Fitting a nanobody to the GIY-YIG domain of UvrC

A site made of both strands and helices poses a mixed chemical problem. Exposed backbone groups need hydrogen-bond partners once water is displaced, nonpolar side chains need a complementary shape, and charged groups need compatible neighbors. The target here, the GIY-YIG domain of UvrABC system protein C from Thermus thermophilus, presented all of these to a nanobody. The structures and changes in binding described here came from computation, not experiment.

Target sequence: ETPGVYLWKRGEEVLYVGKAKSLRARVKSYFHAEGKARRIAEEATGLDFIATRDEVEALLLEANLIKAHRPLYNV

Starting nanobody: QVQLVESGGGLVQAGGSLRLSCAASGFTSSFFAMAWFRRAPGKEREFVAYIGPLGLRTEYTDSVKGRFTISRDHAKNTVSLQMNSLRPEDTAVYYCAKYYRGPRGGYDYWGQGTRVTVSA

Backbone model:
Amino acid sequence: ETPGVYLWKRGEEVLYVGKAKSLRARVKSYFHAEGKARRIAEEATGLDFIATRDEVEALLLEANLIKAHRPLYNV
Amino acid sequence: QVQLVESGGGLVQAGGSLRLSCAASGFTSSFFAMAWFRRAPGKEREFVAYIGPLGLRTEYTDSVKGRFTISRDHAKNTVSLQMNSLRPEDTAVYYCAKYYRGPRGGYDYWGQGTRVTVSA
């Protein structure tokens, strides 16, 4: 169980930033995803992780990355 | 040390099958797009097949559609190319490559290649 942030990327473009209590569990859910989540996983060419010490740090990091990148799929 | 290593090449008669494997090591993540390319004698390297980070999207060059299947195993950090109904024109050195970045796309890590020879 590792809290953190994950980034779906297409080349260098950040398509979506997400936060998870367990990065492993969140990635597993994408294998069966439908709709928007499926589109993101299919358009992406890579998935990066940034592990954090706890969920509070993950929340702050997520917010900063969304602000910095304005990813297409983050509303 | 980031490394991609191909295996499974060899000599096979037309109509036969081979399964190529690409083992990736030294990467911080195992979730990245990969592709197979091939270079026939005297020709430029050409795209063969692509697989997305989770294996949900695949693409093939027209000449191999229906004959080749790309797949991946995240637990083993490998990508495979099952090649069926092989033809002499499939003879080439096959390379696996990691998709990287840039607006036009590109590949930053390449294996050394594995030779496939298809005899008539």

Residues are numbered sequentially along each chain, not by an antibody scheme. In the starting model, the binder's CDR1 loop lay along a target strand, with Ser29 and Phe31 hydrogen-bonded to the backbone of target Leu47, and Ala33 to that of target Thr45. CDR2 reached from this strand across to the helices, while CDR3 lay near target Thr45 and Gly11. Each trial was built on the running best and compared with it, and only improvements were carried forward.

Trial 1 combined L56W in CDR2 with R101Y in CDR3, and predicted binding was reduced. Binder Leu56 had rested against target Arg38 on a helix, while binder Arg101 had only grazed target Gly11 and Glu12. The variant could not be placed reliably on the target, so the contacts of the new aromatic rings were unknown, and neither mutation could be blamed alone.

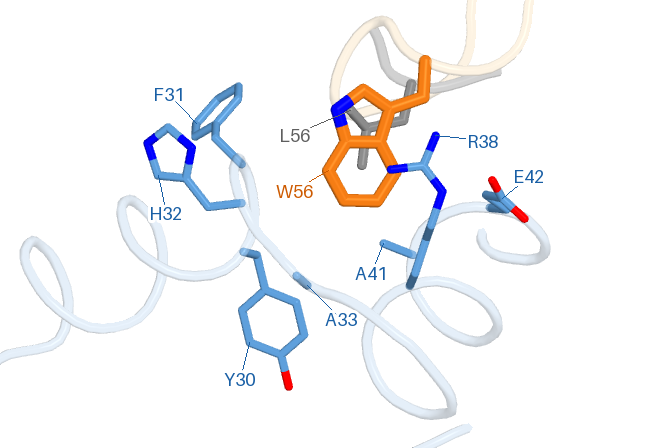
L56W near target Arg38, Ala41 and Glu42, with the old side chain in gray, the new one in orange and target residues in blue. Throughout, dashed lines are the polar contacts of just the one model drawn; the description keeps to bonds found in a majority of the models.

Trial 2 made L56R alone, which underperformed in silico. The binder's leucine had offered a neutral, nonpolar surface to target Arg38. No dependable pose emerged for the replacement, but putting one positive charge beside another was a plausible cause of the loss.

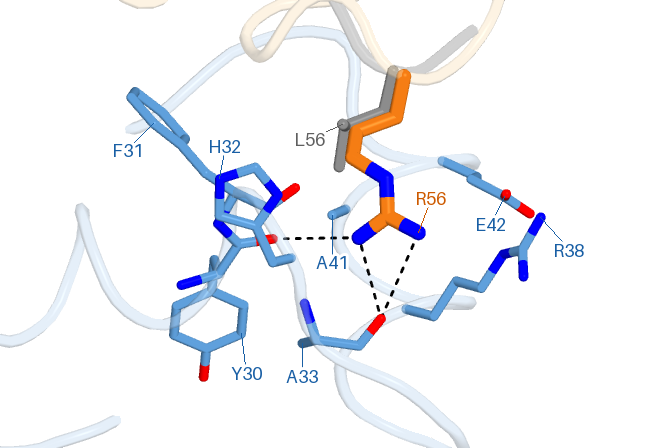
L56R beside target Tyr30, Phe31 and Arg38.

In trial 3, L54Y in CDR2 was computed to be unfavorable. Binder Leu54 had nestled among the aromatic rings of target Trp8, Tyr30 and Phe31. Tyrosine is longer, has a rigid ring and ends in a polar hydroxyl, so it may have fitted this hydrophobic patch poorly, although the variant's placement was too uncertain to show it.

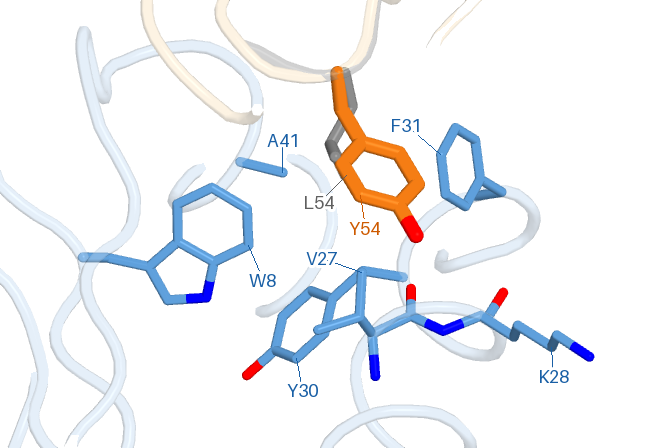
L54Y laid onto the earlier design's pose, near target Trp8, Tyr30 and Phe31.

Trial 4 introduced P53G in CDR2, a mutation expected to hurt. Binder Pro53 had lain against target Ala44, Thr45 and Gly46, where a loop runs into the strand. Glycine has neither the ring's nonpolar surface nor its restraint on the backbone. Either loss could have mattered, and there was no trustworthy pose to distinguish them.

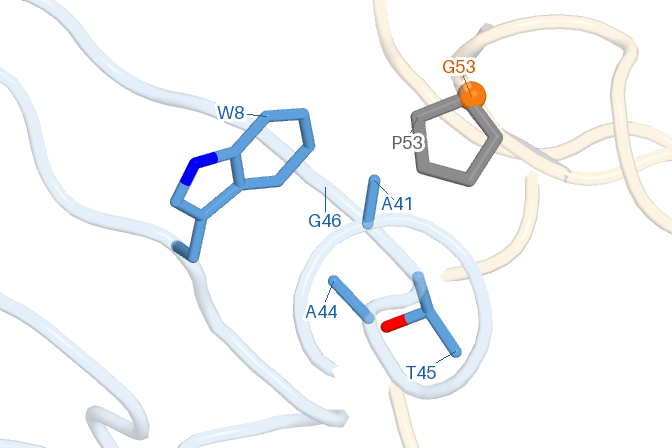
P53G laid onto the earlier design's pose, near target Ala44, Thr45 and Gly46.

With R57K in trial 5, predicted binding was improved. This CDR2 residue leaned on target Glu42 both before and after the change. Lysine kept a positive charge near that acidic helix residue while trading a broad guanidinium group for a compact amine, but the unchanged contact did not explain the gain. Lys57 became part of the running best.

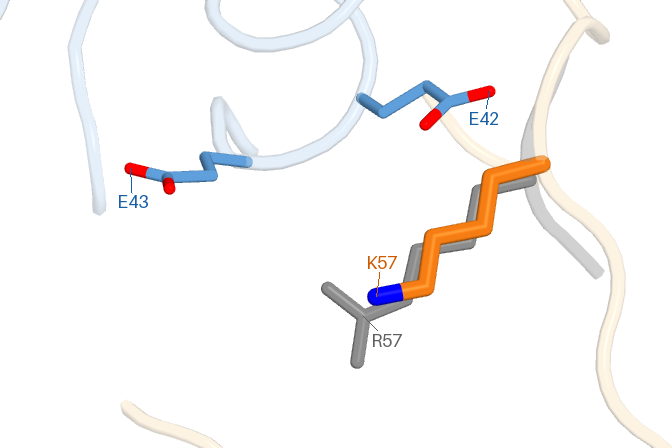
R57K beside target Glu42 and Glu43.

Trial 6 paired P53V in CDR2 with Y100D in CDR3, and the pair outperformed the running best in silico. Binder Val53 kept contact with target Thr45 and Gly46, lost Ala44 and reached Trp8. Binder Tyr100 had lain against target Glu12 and hydrogen-bonded to it, whereas Asp100 only brushed target Gly11 and Glu12. This trial alone could not assign the credit, and both mutations were carried forward.

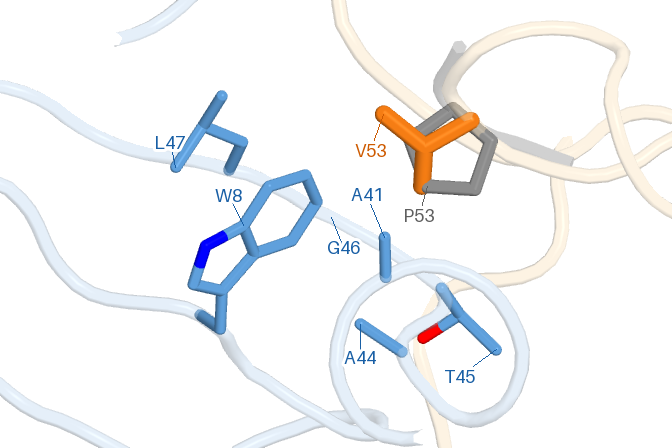
P53V among target Trp8, Ala44, Thr45 and Gly46.

Trial 7, A33Y in CDR1 with L54M in CDR2, was computed to be strongly unfavorable. Binder Ala33 had sat against target Thr45, their backbones hydrogen-bonded, and binder Leu54 had occupied the aromatic patch. A bulky tyrosine might have pushed the backbones apart, or flexible methionine might have filled the patch less well than branched leucine. The complex could not be modelled with confidence, and the two effects were not separated.

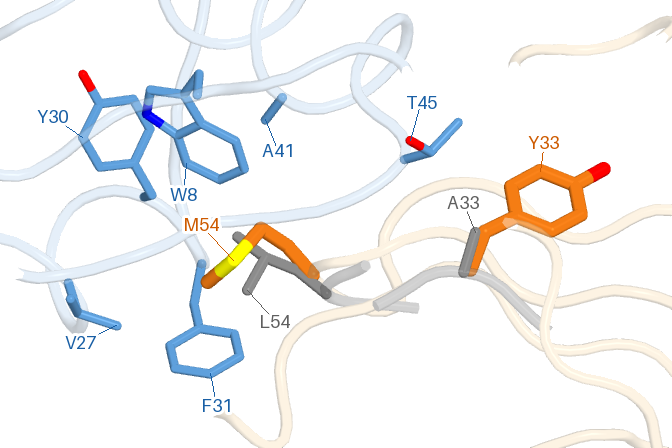
A33Y and L54M with target Trp8, Tyr30, Phe31 and Thr45.

In trial 8, P103L in CDR3 left predicted binding essentially unchanged. Binder Pro103 had made only glancing contact with target Arg10, and leucine found no lasting partner. Binder Asp100 gained a hydrogen bond to the backbone of target Gly11, without a net benefit. Position 103 appeared peripheral, and the running best kept its proline.

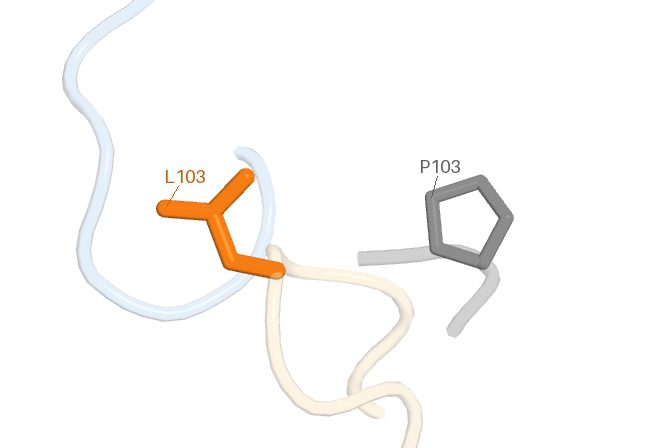
P103L, with the old binder laid onto the new pose and no target residue close enough to draw.

Trial 9 restored proline with V53P, which was expected to help. Binder residue 53 gave up target Trp8, regained Ala44 and stayed against Thr45 and Gly46, while binder Asp100 gained a hydrogen bond to the backbone of target Gly11. Proline may have held CDR2 in a more suitable shape. This new running best differed from the trial 5 design only by Y100D, which suggested that aspartate had driven the gain in trial 6 despite the valine. A successful pair of mutations can conceal an unhelpful member.

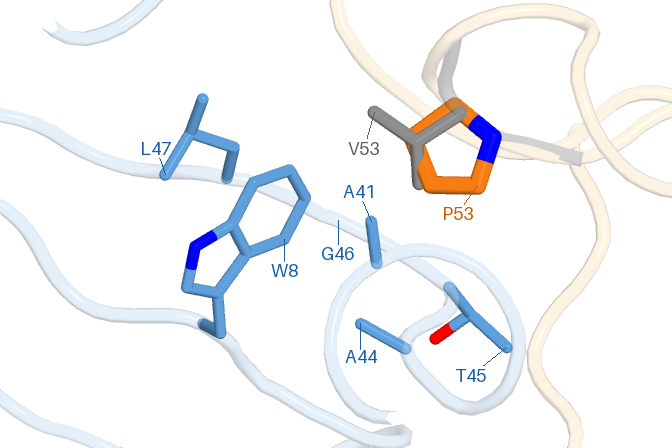
V53P near target Trp8, Ala44, Thr45 and Gly46.

Trial 10 reversed a CDR3 charge with R101E, and predicted binding was reduced. In the running best, binder Arg101 rested on target Thr45. Glutamate instead lay near target Asp48, where the negative charges probably repelled each other, and the hydrogen bond from binder Asp100 to target Gly11 disappeared.

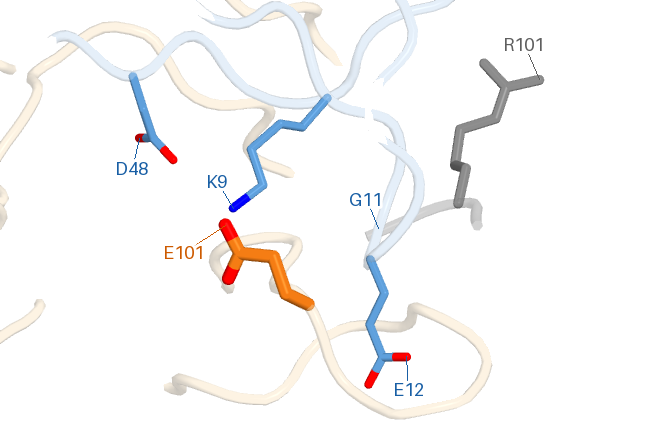
R101E near target Gly11, Glu12 and Asp48, with the old binder laid onto the new pose.

Trial 11 made Y50F and K57Y together in CDR2, and the variant underperformed by a wide margin in silico. Binder Tyr50 had lightly touched target Ala44 and Thr45, and binder Lys57 had lain against target Glu42. Removing the positive charge beside that glutamate was one reasonable explanation. With no reliable pose and neither mutation tried alone, however, the missing hydroxyl at position 50 could not be excluded.

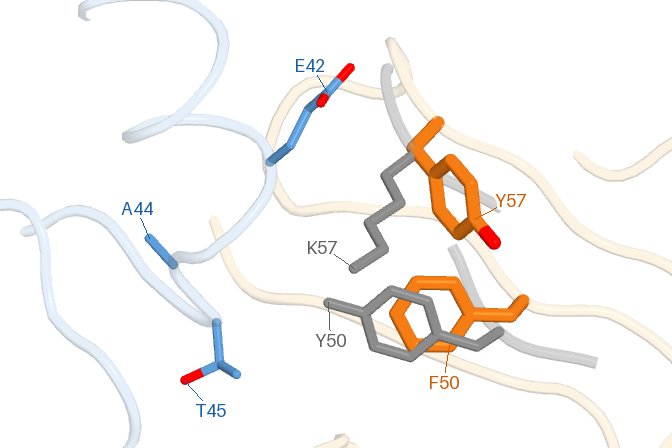
Y50F and K57Y with target Glu42, Ala44 and Thr45.

In trial 12, R101L was computed to be unfavorable. The binder's leucine still touched target Thr45, as arginine had, but binder Asp100 again lost its hydrogen bond to target Gly11. Since a neutral replacement also fell short, repulsion could not be the whole story at this position. Arginine may have supported a CDR3 arrangement that neither leucine nor glutamate maintained.

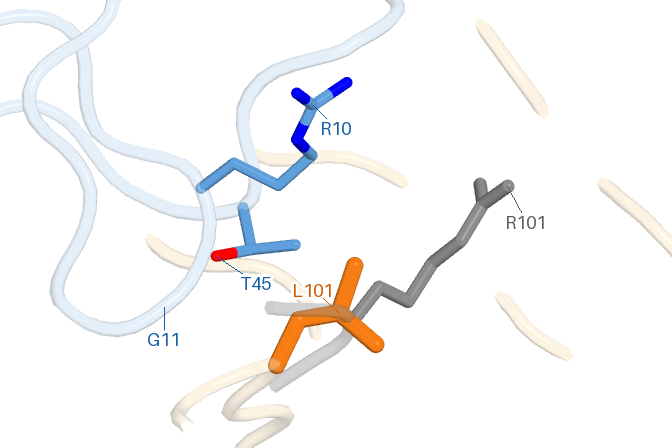
R101L beside target Arg10, Gly11 and Thr45.

Trial 13 removed a CDR1 side chain with F31G, and predicted binding was sharply reduced. The binder's Phe31 had contacted target Val27, Leu47, Phe49 and the target's own Phe31, while pairing its backbone with that of Leu47. The glycine variant had no convincing placement. Glycine can still form backbone hydrogen bonds, so the loss probably reflected the missing hydrophobic ring, perhaps together with a looser loop.

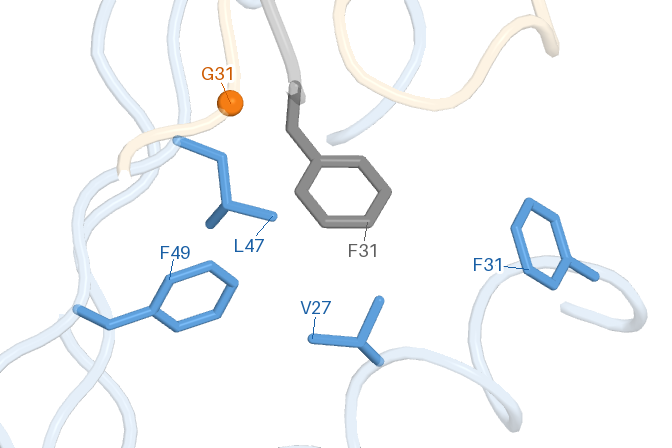
F31G with target Val27, Phe31, Leu47 and Phe49.

Trial 14 shortened a CDR3 side chain with Y99A, and predicted binding was improved. Tyrosine and alanine both merely skimmed target Thr45, but their neighbors changed. Binder Asp100 exchanged its earlier bond to target Gly11 for one between the two backbones, and its backbone also hydrogen-bonded to target Thr45. Binder Arg101 gained a hydrogen bond to the backbone of target Arg10. Removing a little-used ring seemed to let the loop settle against the target, and Ala99 joined the running best.

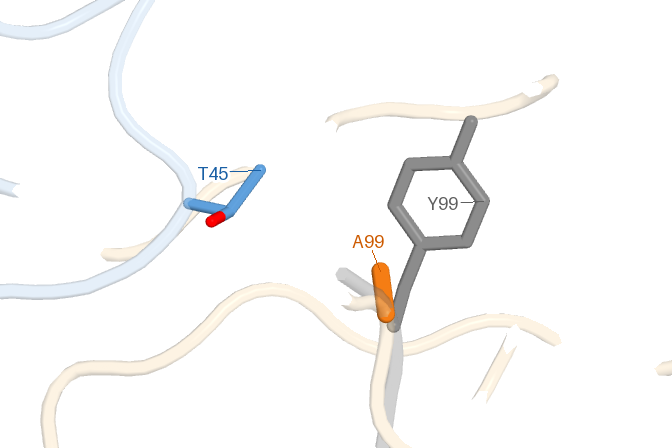
Y99A beside target Thr45.

Trial 15, A33S in CDR1, was expected to hurt. The binder's serine preserved both the backbone hydrogen bond and the close contact with target Thr45, so the contacts did not account for the result. One possibility was that the added hydroxyl lost access to water without gaining a partner.

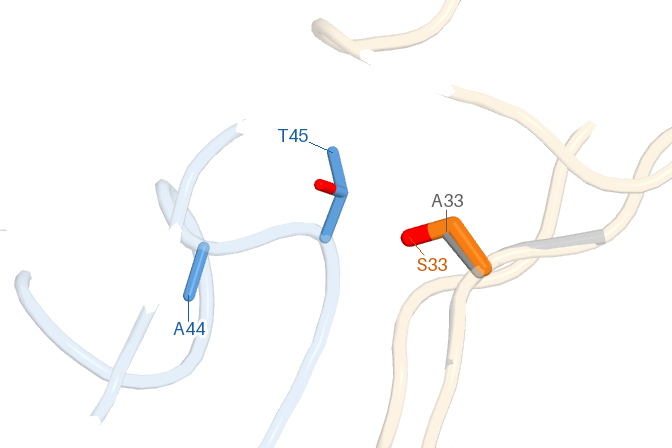
A33S near target Ala44 and Thr45.

Trial 16 repeated L54Y on the updated running best, where it was computed to be strongly unfavorable. Binder Tyr54 still met target Trp8, Tyr30 and Phe31, reached Val27 and Leu47, and hydrogen-bonded to the backbone of Val27. Elsewhere, binder Phe31 gained contact with target Phe31, while binder Pro53 lost target Gly46. The larger ring may have wedged CDR2 away from the strand. Tyrosine fell short in both backgrounds, and its extra contacts here did not amount to a better predicted fit.

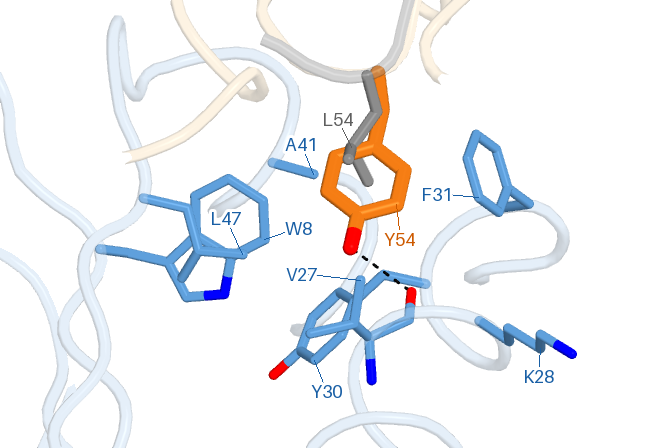
L54Y among target Trp8, Val27, Tyr30, Phe31 and Leu47.

In trial 17, P53E greatly underperformed in silico. Binder Pro53 by then fitted against target Trp8 as well as Ala44, Thr45 and Gly46. The variant's pose was unresolved, but glutamate would have brought a charge into a snug, uncharged spot. Like glycine and valine, it also lacked the backbone restraint that may have favored proline.

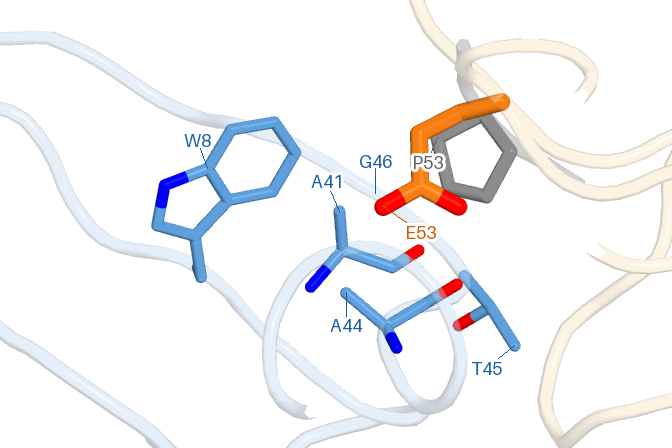
P53E near target Trp8, Ala44, Thr45 and Gly46.

The best design overall came from trial 14 and carried R57K, Y99A and Y100D. Its predicted binding was greatly improved over the start, and its interface was modelled with confidence. In that model, binder Arg101 formed a salt bridge with target Glu13, which may have offset its closeness to the positive charge of target Arg10.

Final nanobody: QVQLVESGGGLVQAGGSLRLSCAASGFTSSFFAMAWFRRAPGKEREFVAYIGPLGLKTEYTDSVKGRFTISRDHAKNTVSLQMNSLRPEDTAVYYCAKADRGPRGGYDYWGQGTRVTVSA

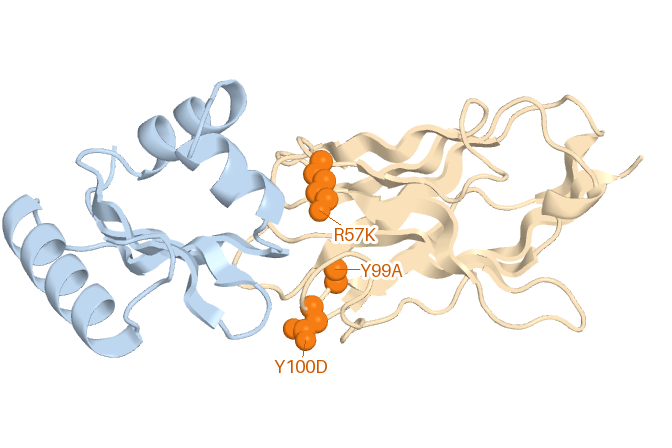
The whole final complex, with the target in pale blue, the binder in pale orange and the side chains that differ from the start as orange spheres.

Taken together, the predictions favored a binder that paired its CDR1 backbone with target Thr45 and Leu47, using a large hydrophobic ring at binder position 31 and a small nonpolar alanine at 33. In CDR2 they favored rigid proline at 53, leucine at 54 for the aromatic patch, neutral leucine at 56 beside target Arg38, and lysine at 57 beside target Glu42. In CDR3 they favored a small residue at 99, aspartate at 100 and arginine at 101, a combination that hydrogen-bonded to the backbone of target Arg10 and Gly11. They disfavored stripping the ring from binder position 31, adding a hydroxyl at 33, replacing Pro53 or Arg101, putting tyrosine at 54, and placing like charges beside target Arg38 or Asp48.